The target is a PhnB-like domain-containing protein from Eubacteriales.

Target sequence: MITPFINFAGRCSEALAFYEKVLGGQDKRVMYYKDAPPNPDFPIPDNMKDYVLHAEMTICGTKVSFSDTQQDVVRGDMISLAINYPTADEVKDAFNRLKEDGEVLMELAPQFFSPMYGWVKDKFGIGWQIICQ

Starting nanobody, numbered sequentially: QVQLVETGGGLVQPGGSLRLSCTASGFTLSNALMTWYRQAPGKQRELVAVIYDLRNFINYTDSVRGRFTISRDNTKNMVYLQMNSLKPEDTAVYYCNVLFDDSWGQGTQVTVSS

Predicted starting complex, target first:
């Protein structure tokens, strides 16, 4: 089994709230760095205490894992997540919500493989392909 | 399906040592946040130790810091808890788990008694 795991460098809590709102993410569970007692061998900087050590959320029936790394993350476009909706209206709604402050890679249009398809990179740099049958 | 089995508990005198083992199946440990919890009679289950290799993170509750050591062997898909300088207040059933997994094993009983 493959599980999506999305790394952020401090924006994880913001992203979780965004995906809850725009994708109907459910069953959010979060452990912050501050939820662990202080450890002299692994000190937590004050600026990271509210960062996410580990989180999980179910997005469109798939459990996705999330974390804030202590290092910067490199954004790429080799991997995107595909969301399948039953209808073109749902595709349009999700695409329009996801593209807010993001980058449209491929505008909504019918394609030979789908009545409605769009490809967007959201404001956190995550690529989403939104498709219906 | 995640399945975890705890072993290594027993009866030990104060000041003694025990090593608990947690055997994992149904998943790969390398990205999992692994925990040890304990539950003493009449008390709620409490977090004892955390290990998360992905974030190079190890932590302990204050009452066991310096006495307990959590470790893992990803090649054997196992997690350990080395317990030294045991005290009567460490008496509990010890459980290992993946963070946010609602399924618990049987646990392993640790009894520290003179």
């Amino acid at each position: 089994m493959i599980t999506p795991f999305i790394n952020f460098a401090g924006r994880c809590s913001e992203a979780l709230a965004f995906y809850e709102k725009v994708l109907g993410g459910q069953d959010k569970r979060v452990m912050y760095y501050k939820d662990a007692p202080p450890n002299p061998d692994f000190p937590i900087p004050d600026n990271m205490k509210d960062y996410v050590l580990h989180a999980e959320m179910t997005i469109c029936g798939t459990k996705v894992s999330f974390s804030d790394t202590q290092q910067d993350v490199v954004r790429g476009d080799m991997i995107s997540l595909a969301i399948n909706y039953p209808t073109a209206d749902e595709v349009k709604d999700a695409f329009n919500r996801l593209k807010e402050d993001g980058e449209v890679l491929m505008e909504l249009a019918p394609q030979f493989f789908s009545p409605m398809y769009g490809w967007v990179k959201d404001k956190f740099g995550i690529g989403w392909q939104i498709i219906c049958q | 399906q995640v399945q975890l089995v705890e072993t290594g508990g027993g009866l030990v005198q104060p000041g003694g040592s025990l090593r608990l083992s947690c055997t994992a199946s149904g998943f790969t440990l390398s990205n999992a946040l692994m925990t040890w919890y304990r539950q003493a009679p009449g008390k709620q289950r409490e977090l004892v130790a955390v290990i998360y290799d992905l974030r190079n993170f190890i932590n302990y509750t204050d009452s066991v810091r310096g006495r307990f050591t959590i470790s893992r062997d990803n090649t054997k898909n196992m997690v350990y808890l080395q317990m030294n300088s045991l005290k009567p207040e460490d008496t509990a059933v010890y459980y290992c788990n993946v963070l946010f997994d609602d399924s618990w094993g049987q646990g392993t009983q640790v009894t520290v008694s003179s």

All structures and binding outcomes here are computed predictions, with no measurements behind them.

## Variant 1

Q: True or false: p.Leu54Ile + p.Asn59Ile strengthens predicted binding.

A: False; predicted binding weakens, and the starting design remains the parent. In its CDR2, Leu54 touches target Phe5, while Asn59 meets target Ala36 and hydrogen-bonds to the Pro37 backbone. Isoleucine's side chain cannot make that bond, a possible cause, but the variant cannot be placed reliably.

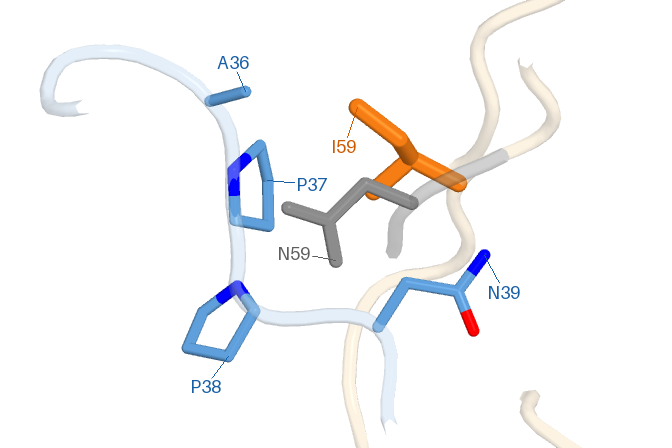
The p.Asn59Ile site beside target Ala36 to Asn39, with the old side chain gray, the new orange and the target blue. These views use one predicted model apiece and draw its polar contacts as dashes; the text counts only contacts that most of the models share.

## Variant 2

Q: What is the predicted verdict on p.Ala32Lys + p.Asp101Asn: tighter, looser or the same binding?

A: Tighter, in the model, making this the new parent. Neither position, in CDR1 and CDR3 respectively, steadily touches the target before or after. Binder Leu33 gains contact with target Met31, and binder Phe100 reaches target Ala55 but loses its backbone hydrogen bond to Arg29. Any benefit seems indirect.

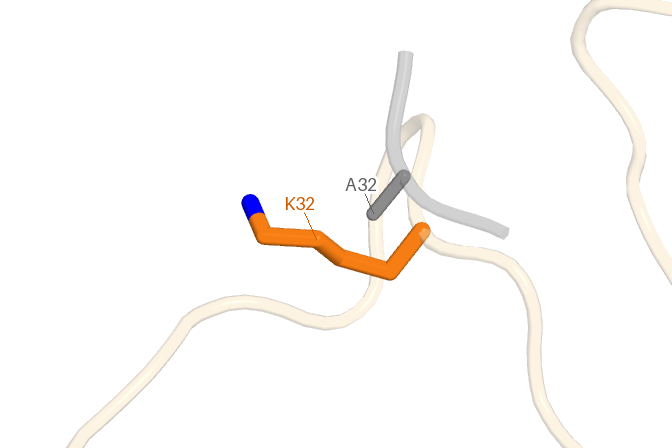
The p.Ala32Lys site, with no target residue near enough to draw.

## Variant 3

Q: Does p.Phe100Val + p.Asp102Met hurt predicted binding?

A: Yes, predicted binding suffers badly, and no dependable complex emerges. In the parent's CDR3, Phe100 covers target strand residues Arg29, Val30, Ala55 and Glu56, while Asp102 forms a salt bridge with Arg29. Valine is probably too small for that patch, and methionine has no charge to offer.

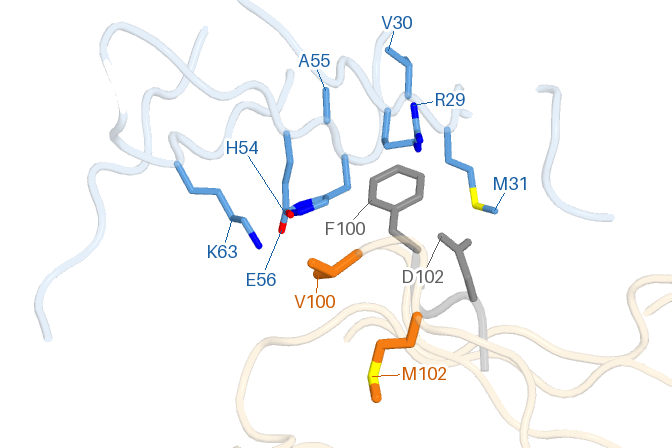
The p.Phe100Val + p.Asp102Met sites near target Arg29, Val30 and Glu56.

## Variant 4

Q: Is modelled complex formation favoured or disfavoured by p.Arg55Tyr + p.Phe100Ala?

A: Strongly disfavoured in the prediction, with the binder's placement uncertain. The parent's Arg55, in CDR2, hydrogen-bonds to target Asn7 and Ser67 and lies along Leu53 and Thr69. Tyrosine is unlikely to reproduce that flexible polar reach, and alanine removes the binder's ring at 100. Either could be responsible.

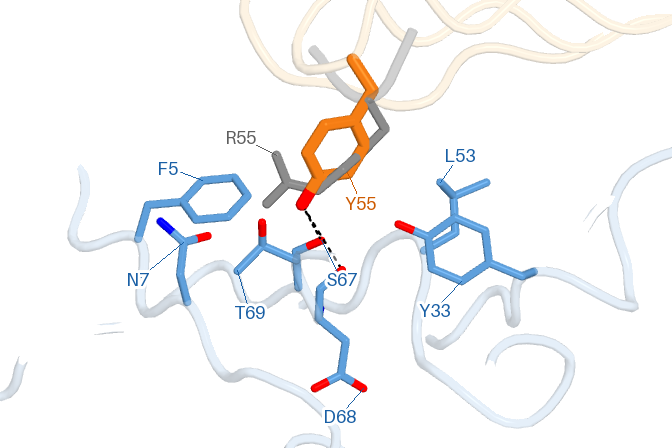
The p.Arg55Tyr site near target Asn7, Ser67 and Thr69.

## Variant 5

Q: What happens to predicted affinity with p.Phe57Val + p.Phe100Val?

A: Predicted affinity falls sharply, and the model finds no convincing arrangement. The parent's Phe57, in CDR2, nestles against target Tyr33, Ala36 and Leu53. Shrinking both it and Phe100 presumably leaves separate patches of the target poorly covered.

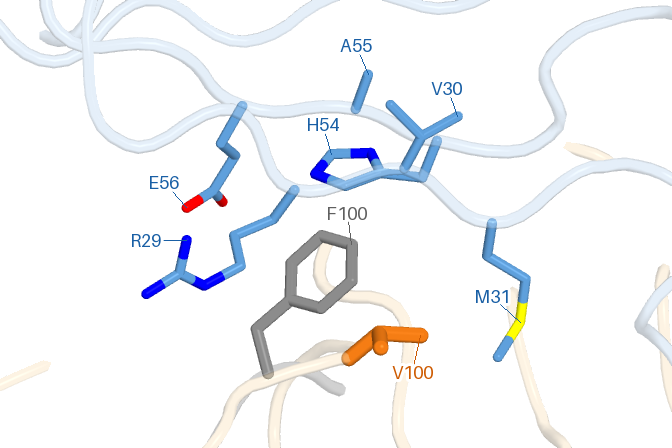
The p.Phe100Val site near target Arg29, Val30, Ala55 and Glu56.

## Variant 6

Q: In your opinion, does p.Tyr52Trp + p.Leu54Thr push predicted affinity up or down?

A: Far down, as computed. Binder Tyr52, in CDR2, touches target Leu53 and hydrogen-bonds to His54. Tryptophan still touches both and reaches Phe5, but loses the bond, while the smaller, polar Thr54 lets go of Phe5. Binder Leu33 and Arg55 also shed contacts. Extra bulk apparently fails to compensate.

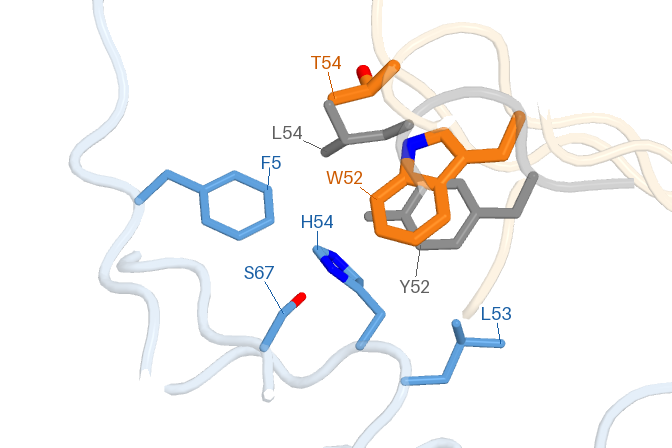
The p.Tyr52Trp + p.Leu54Thr sites near target Phe5, Leu53 and His54.

## Variant 7

Q: True or false: p.Tyr52Ser + p.Phe100Tyr strengthens predicted binding.

A: False; predicted binding is much weaker, with no trustworthy structure. Serine keeps a hydroxyl but probably cannot reach target His54 as the parent's Tyr52 does. Tyr100 adds a polar tip to a tightly engaged ring, and the effects cannot be separated.

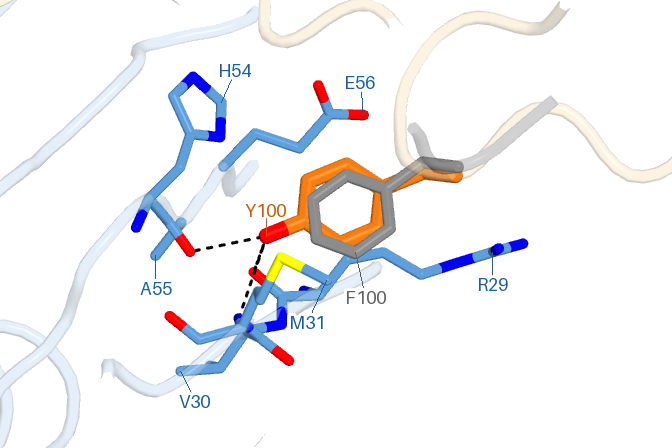
The p.Phe100Tyr site near target Val30, His54 and Glu56.

## Variant 8

Q: Your verdict on p.Tyr52Phe + p.Ile58Gly: is predicted binding tighter, looser or the same?

A: Much looser in the model, which cannot settle on a complex. Phenylalanine lacks the hydroxyl for bonding to target His54. The parent's Ile58 hydrogen-bonds through its backbone to target Asn39, and glycine may make that stretch of CDR2 too flexible.

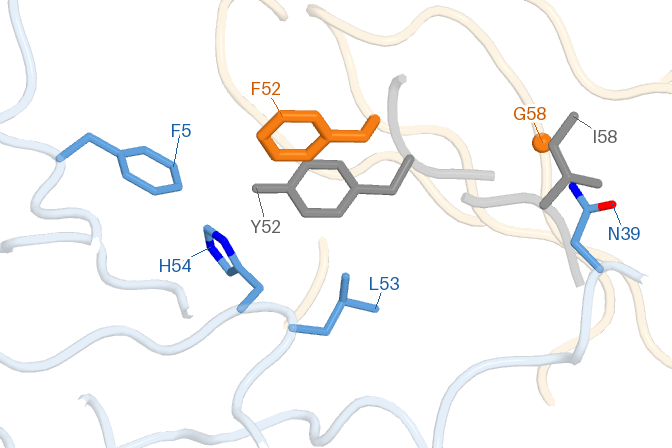
The p.Tyr52Phe + p.Ile58Gly sites with target Asn39, Leu53 and His54.

## Variant 9

Q: Does p.Leu29Ile + p.Asn59Thr hurt predicted binding?

A: No, it is predicted to help greatly, and this becomes the parent. Binder position 29, in CDR1, has no lasting target contact either way. Thr59 keeps asparagine's hydrogen bond to the target's Pro37 backbone and still touches that proline, though not Ala36 or Pro38. A compact donor may suit this loop, but the contacts do not explain so large a gain.

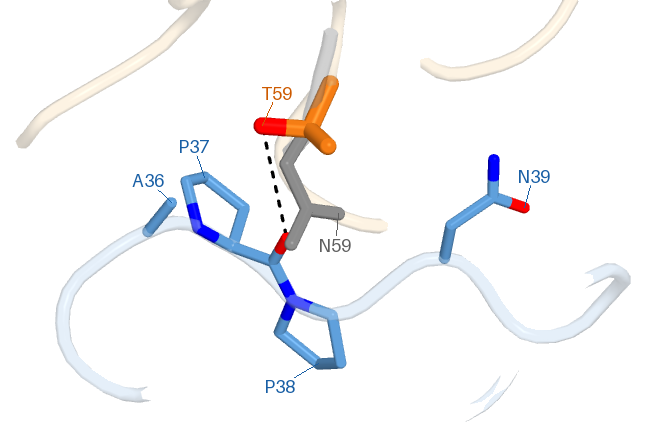
The p.Asn59Thr site beside target Ala36 to Asn39.

## Variant 10

Q: Is modelled complex formation favoured or disfavoured by p.Asp53Glu + p.Phe57Trp?

A: Favoured in the prediction, and both replacements pass into the new parent. Binder position 53, in CDR2, stays without steady contact. Trp57 keeps target Tyr33 and Leu53, gives up Ala36, adds Asn39, Phe42, Ile44 and Gln70, and hydrogen-bonds to the Pro37 backbone. Binder Val50, Arg55 and Thr59 also gain contacts. The larger ring, with its NH donor, plausibly fits these loops better, though it is not tested alone.

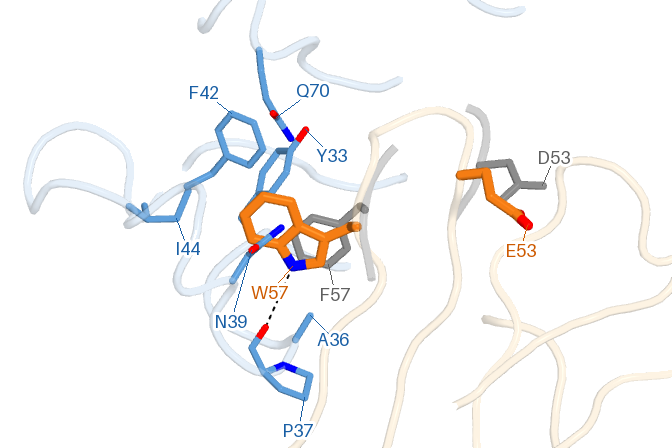
The p.Phe57Trp + p.Asp53Glu sites with target Tyr33, Pro37, Phe42 and Ile44.

## Variant 11

Q: What happens to predicted affinity with p.Asn31Gly + p.Asp102Glu?

A: Predicted affinity holds about steady, so the parent stays. Binder position 31, in CDR1, makes no regular contact as either residue. Glu102 preserves the salt bridge to target Arg29, suggesting that charge matters more here than length.

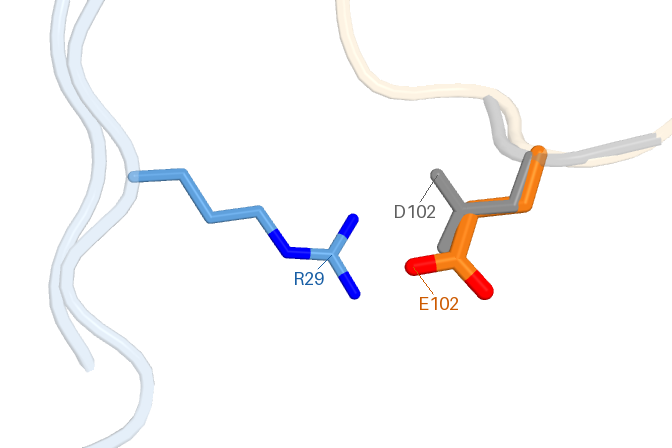
The p.Asp102Glu site beside target Arg29.

## Variant 12

Q: Would you expect p.Arg55Trp + p.Asp102Ser to push affinity up or down?

A: Steeply down, by prediction. Binder Trp55 touches target Phe5 and Asn7 and still hydrogen-bonds to Ser67, but loses arginine's bonds to Asn7 and Gln70 and its contacts with Leu53 and Thr69. Ser102 abandons the salt bridge to target Arg29. Both polar anchors probably contribute to the drop.

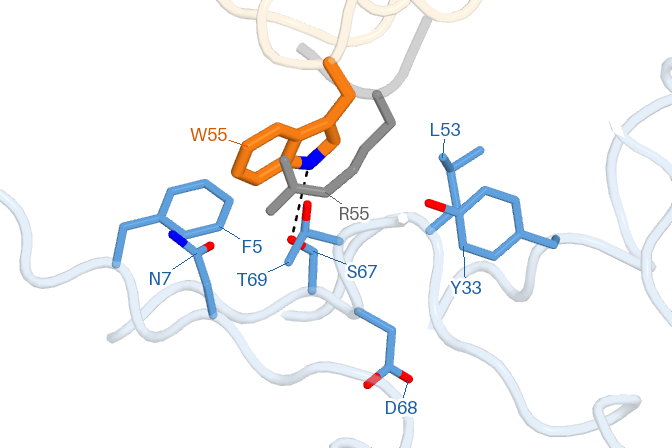
The p.Arg55Trp site near target Phe5, Asn7 and Ser67.

## Variant 13

Q: True or false: p.Asn56Ser + p.Thr59Glu strengthens predicted binding.

A: False; predicted binding is far weaker. In CDR2, Asn56 makes a backbone hydrogen bond to target Asn39, whereas serine only grazes it. Glu59 still lies along target Pro37 to Asn39 but loses the hydrogen bond, presumably because a carboxylate cannot donate to a backbone carbonyl.

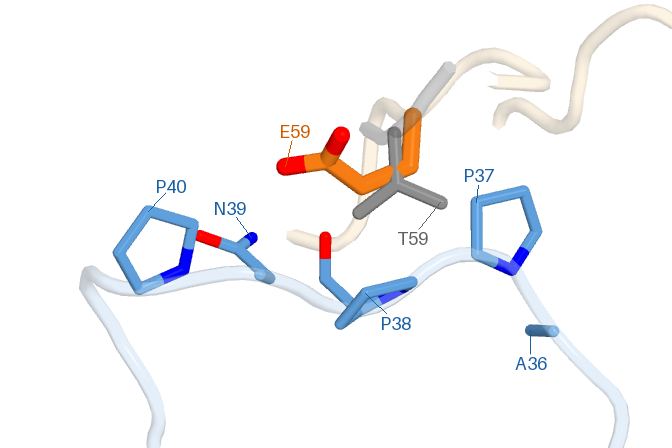
The p.Thr59Glu site beside target Pro37, Pro38 and Asn39.

## Variant 14

Q: How do you judge p.Thr59Leu + p.Phe100Tyr: tighter, looser or unchanged predicted binding?

A: Far looser, as modelled. Binder Leu59 loses the bond to target Pro37 and contact with Pro38. Tyr100 gains hydrogen bonds to target Arg29, His54 and Ala55 but leaves Met31, while binder Leu33 and Tyr52 lose hydrophobic contacts. The new bonds apparently do not repay these losses.

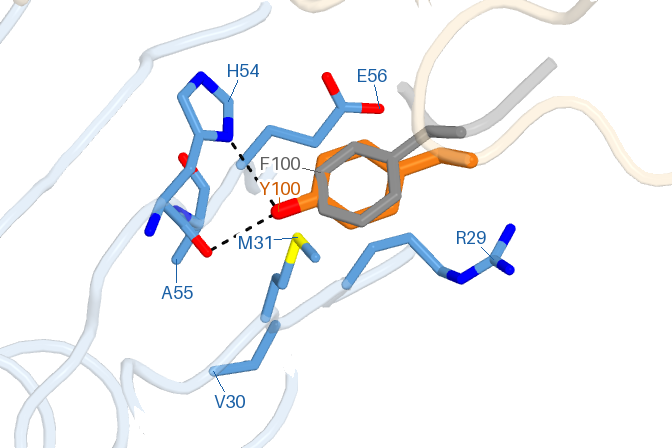
The p.Phe100Tyr site near target Met31, His54 and Ala55.

## Variant 15

Q: Does p.Leu33Phe + p.Phe100Tyr hurt predicted binding?

A: Yes, severely in the prediction, leaving no credible complex. The parent's Leu33, in CDR1, rests against target Met31 and Leu53, and its Phe100 also touches Met31. Enlarging both may crowd this region.

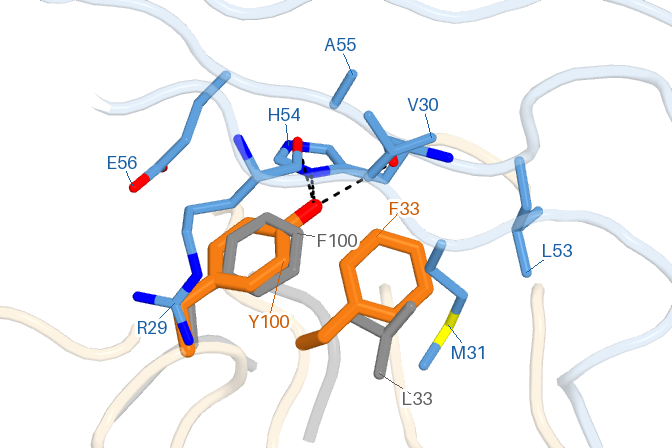
The p.Phe100Tyr + p.Leu33Phe sites near target Met31, Leu53 and His54.

## The resulting design

Variant 10 is best overall, with a confidently modelled interface and predicted binding far better than the start. It carries p.Leu29Ile + p.Ala32Lys + p.Asp53Glu + p.Phe57Trp + p.Asn59Thr + p.Asp101Asn.

Final sequence: QVQLVETGGGLVQPGGSLRLSCTASGFTISNKLMTWYRQAPGKQRELVAVIYELRNWITYTDSVRGRFTISRDNTKNMVYLQMNSLKPEDTAVYYCNVLFNDSWGQGTQVTVSS

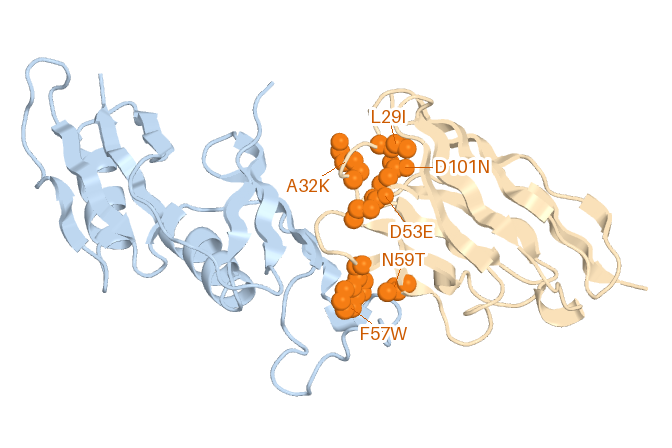
The final complex, target pale blue and binder pale orange, with changed side chains as orange spheres.

## What the target wants

Against the target's strands, the predictions favour binder Phe100 over Arg29 to Met31 and His54 to Glu56, with an acid at 102 to pair with Arg29. They also favour keeping binder Leu33 and Leu54 for hydrophobic contact, Tyr52 for its bond to target His54, and Arg55 for target Asn7 and Ser67.

At the target's proline-rich loop, they favour binder Trp57 and a small hydrogen-bond donor such as Thr59, both engaging the Pro37 backbone.

They discourage shrinking the binder's rings at 52, 57 or 100, adding a hydroxyl at 100, placing an aromatic at 55, removing the charge at 102, or losing the donor at 59. Because replacements come in pairs, each single-position preference remains an inference.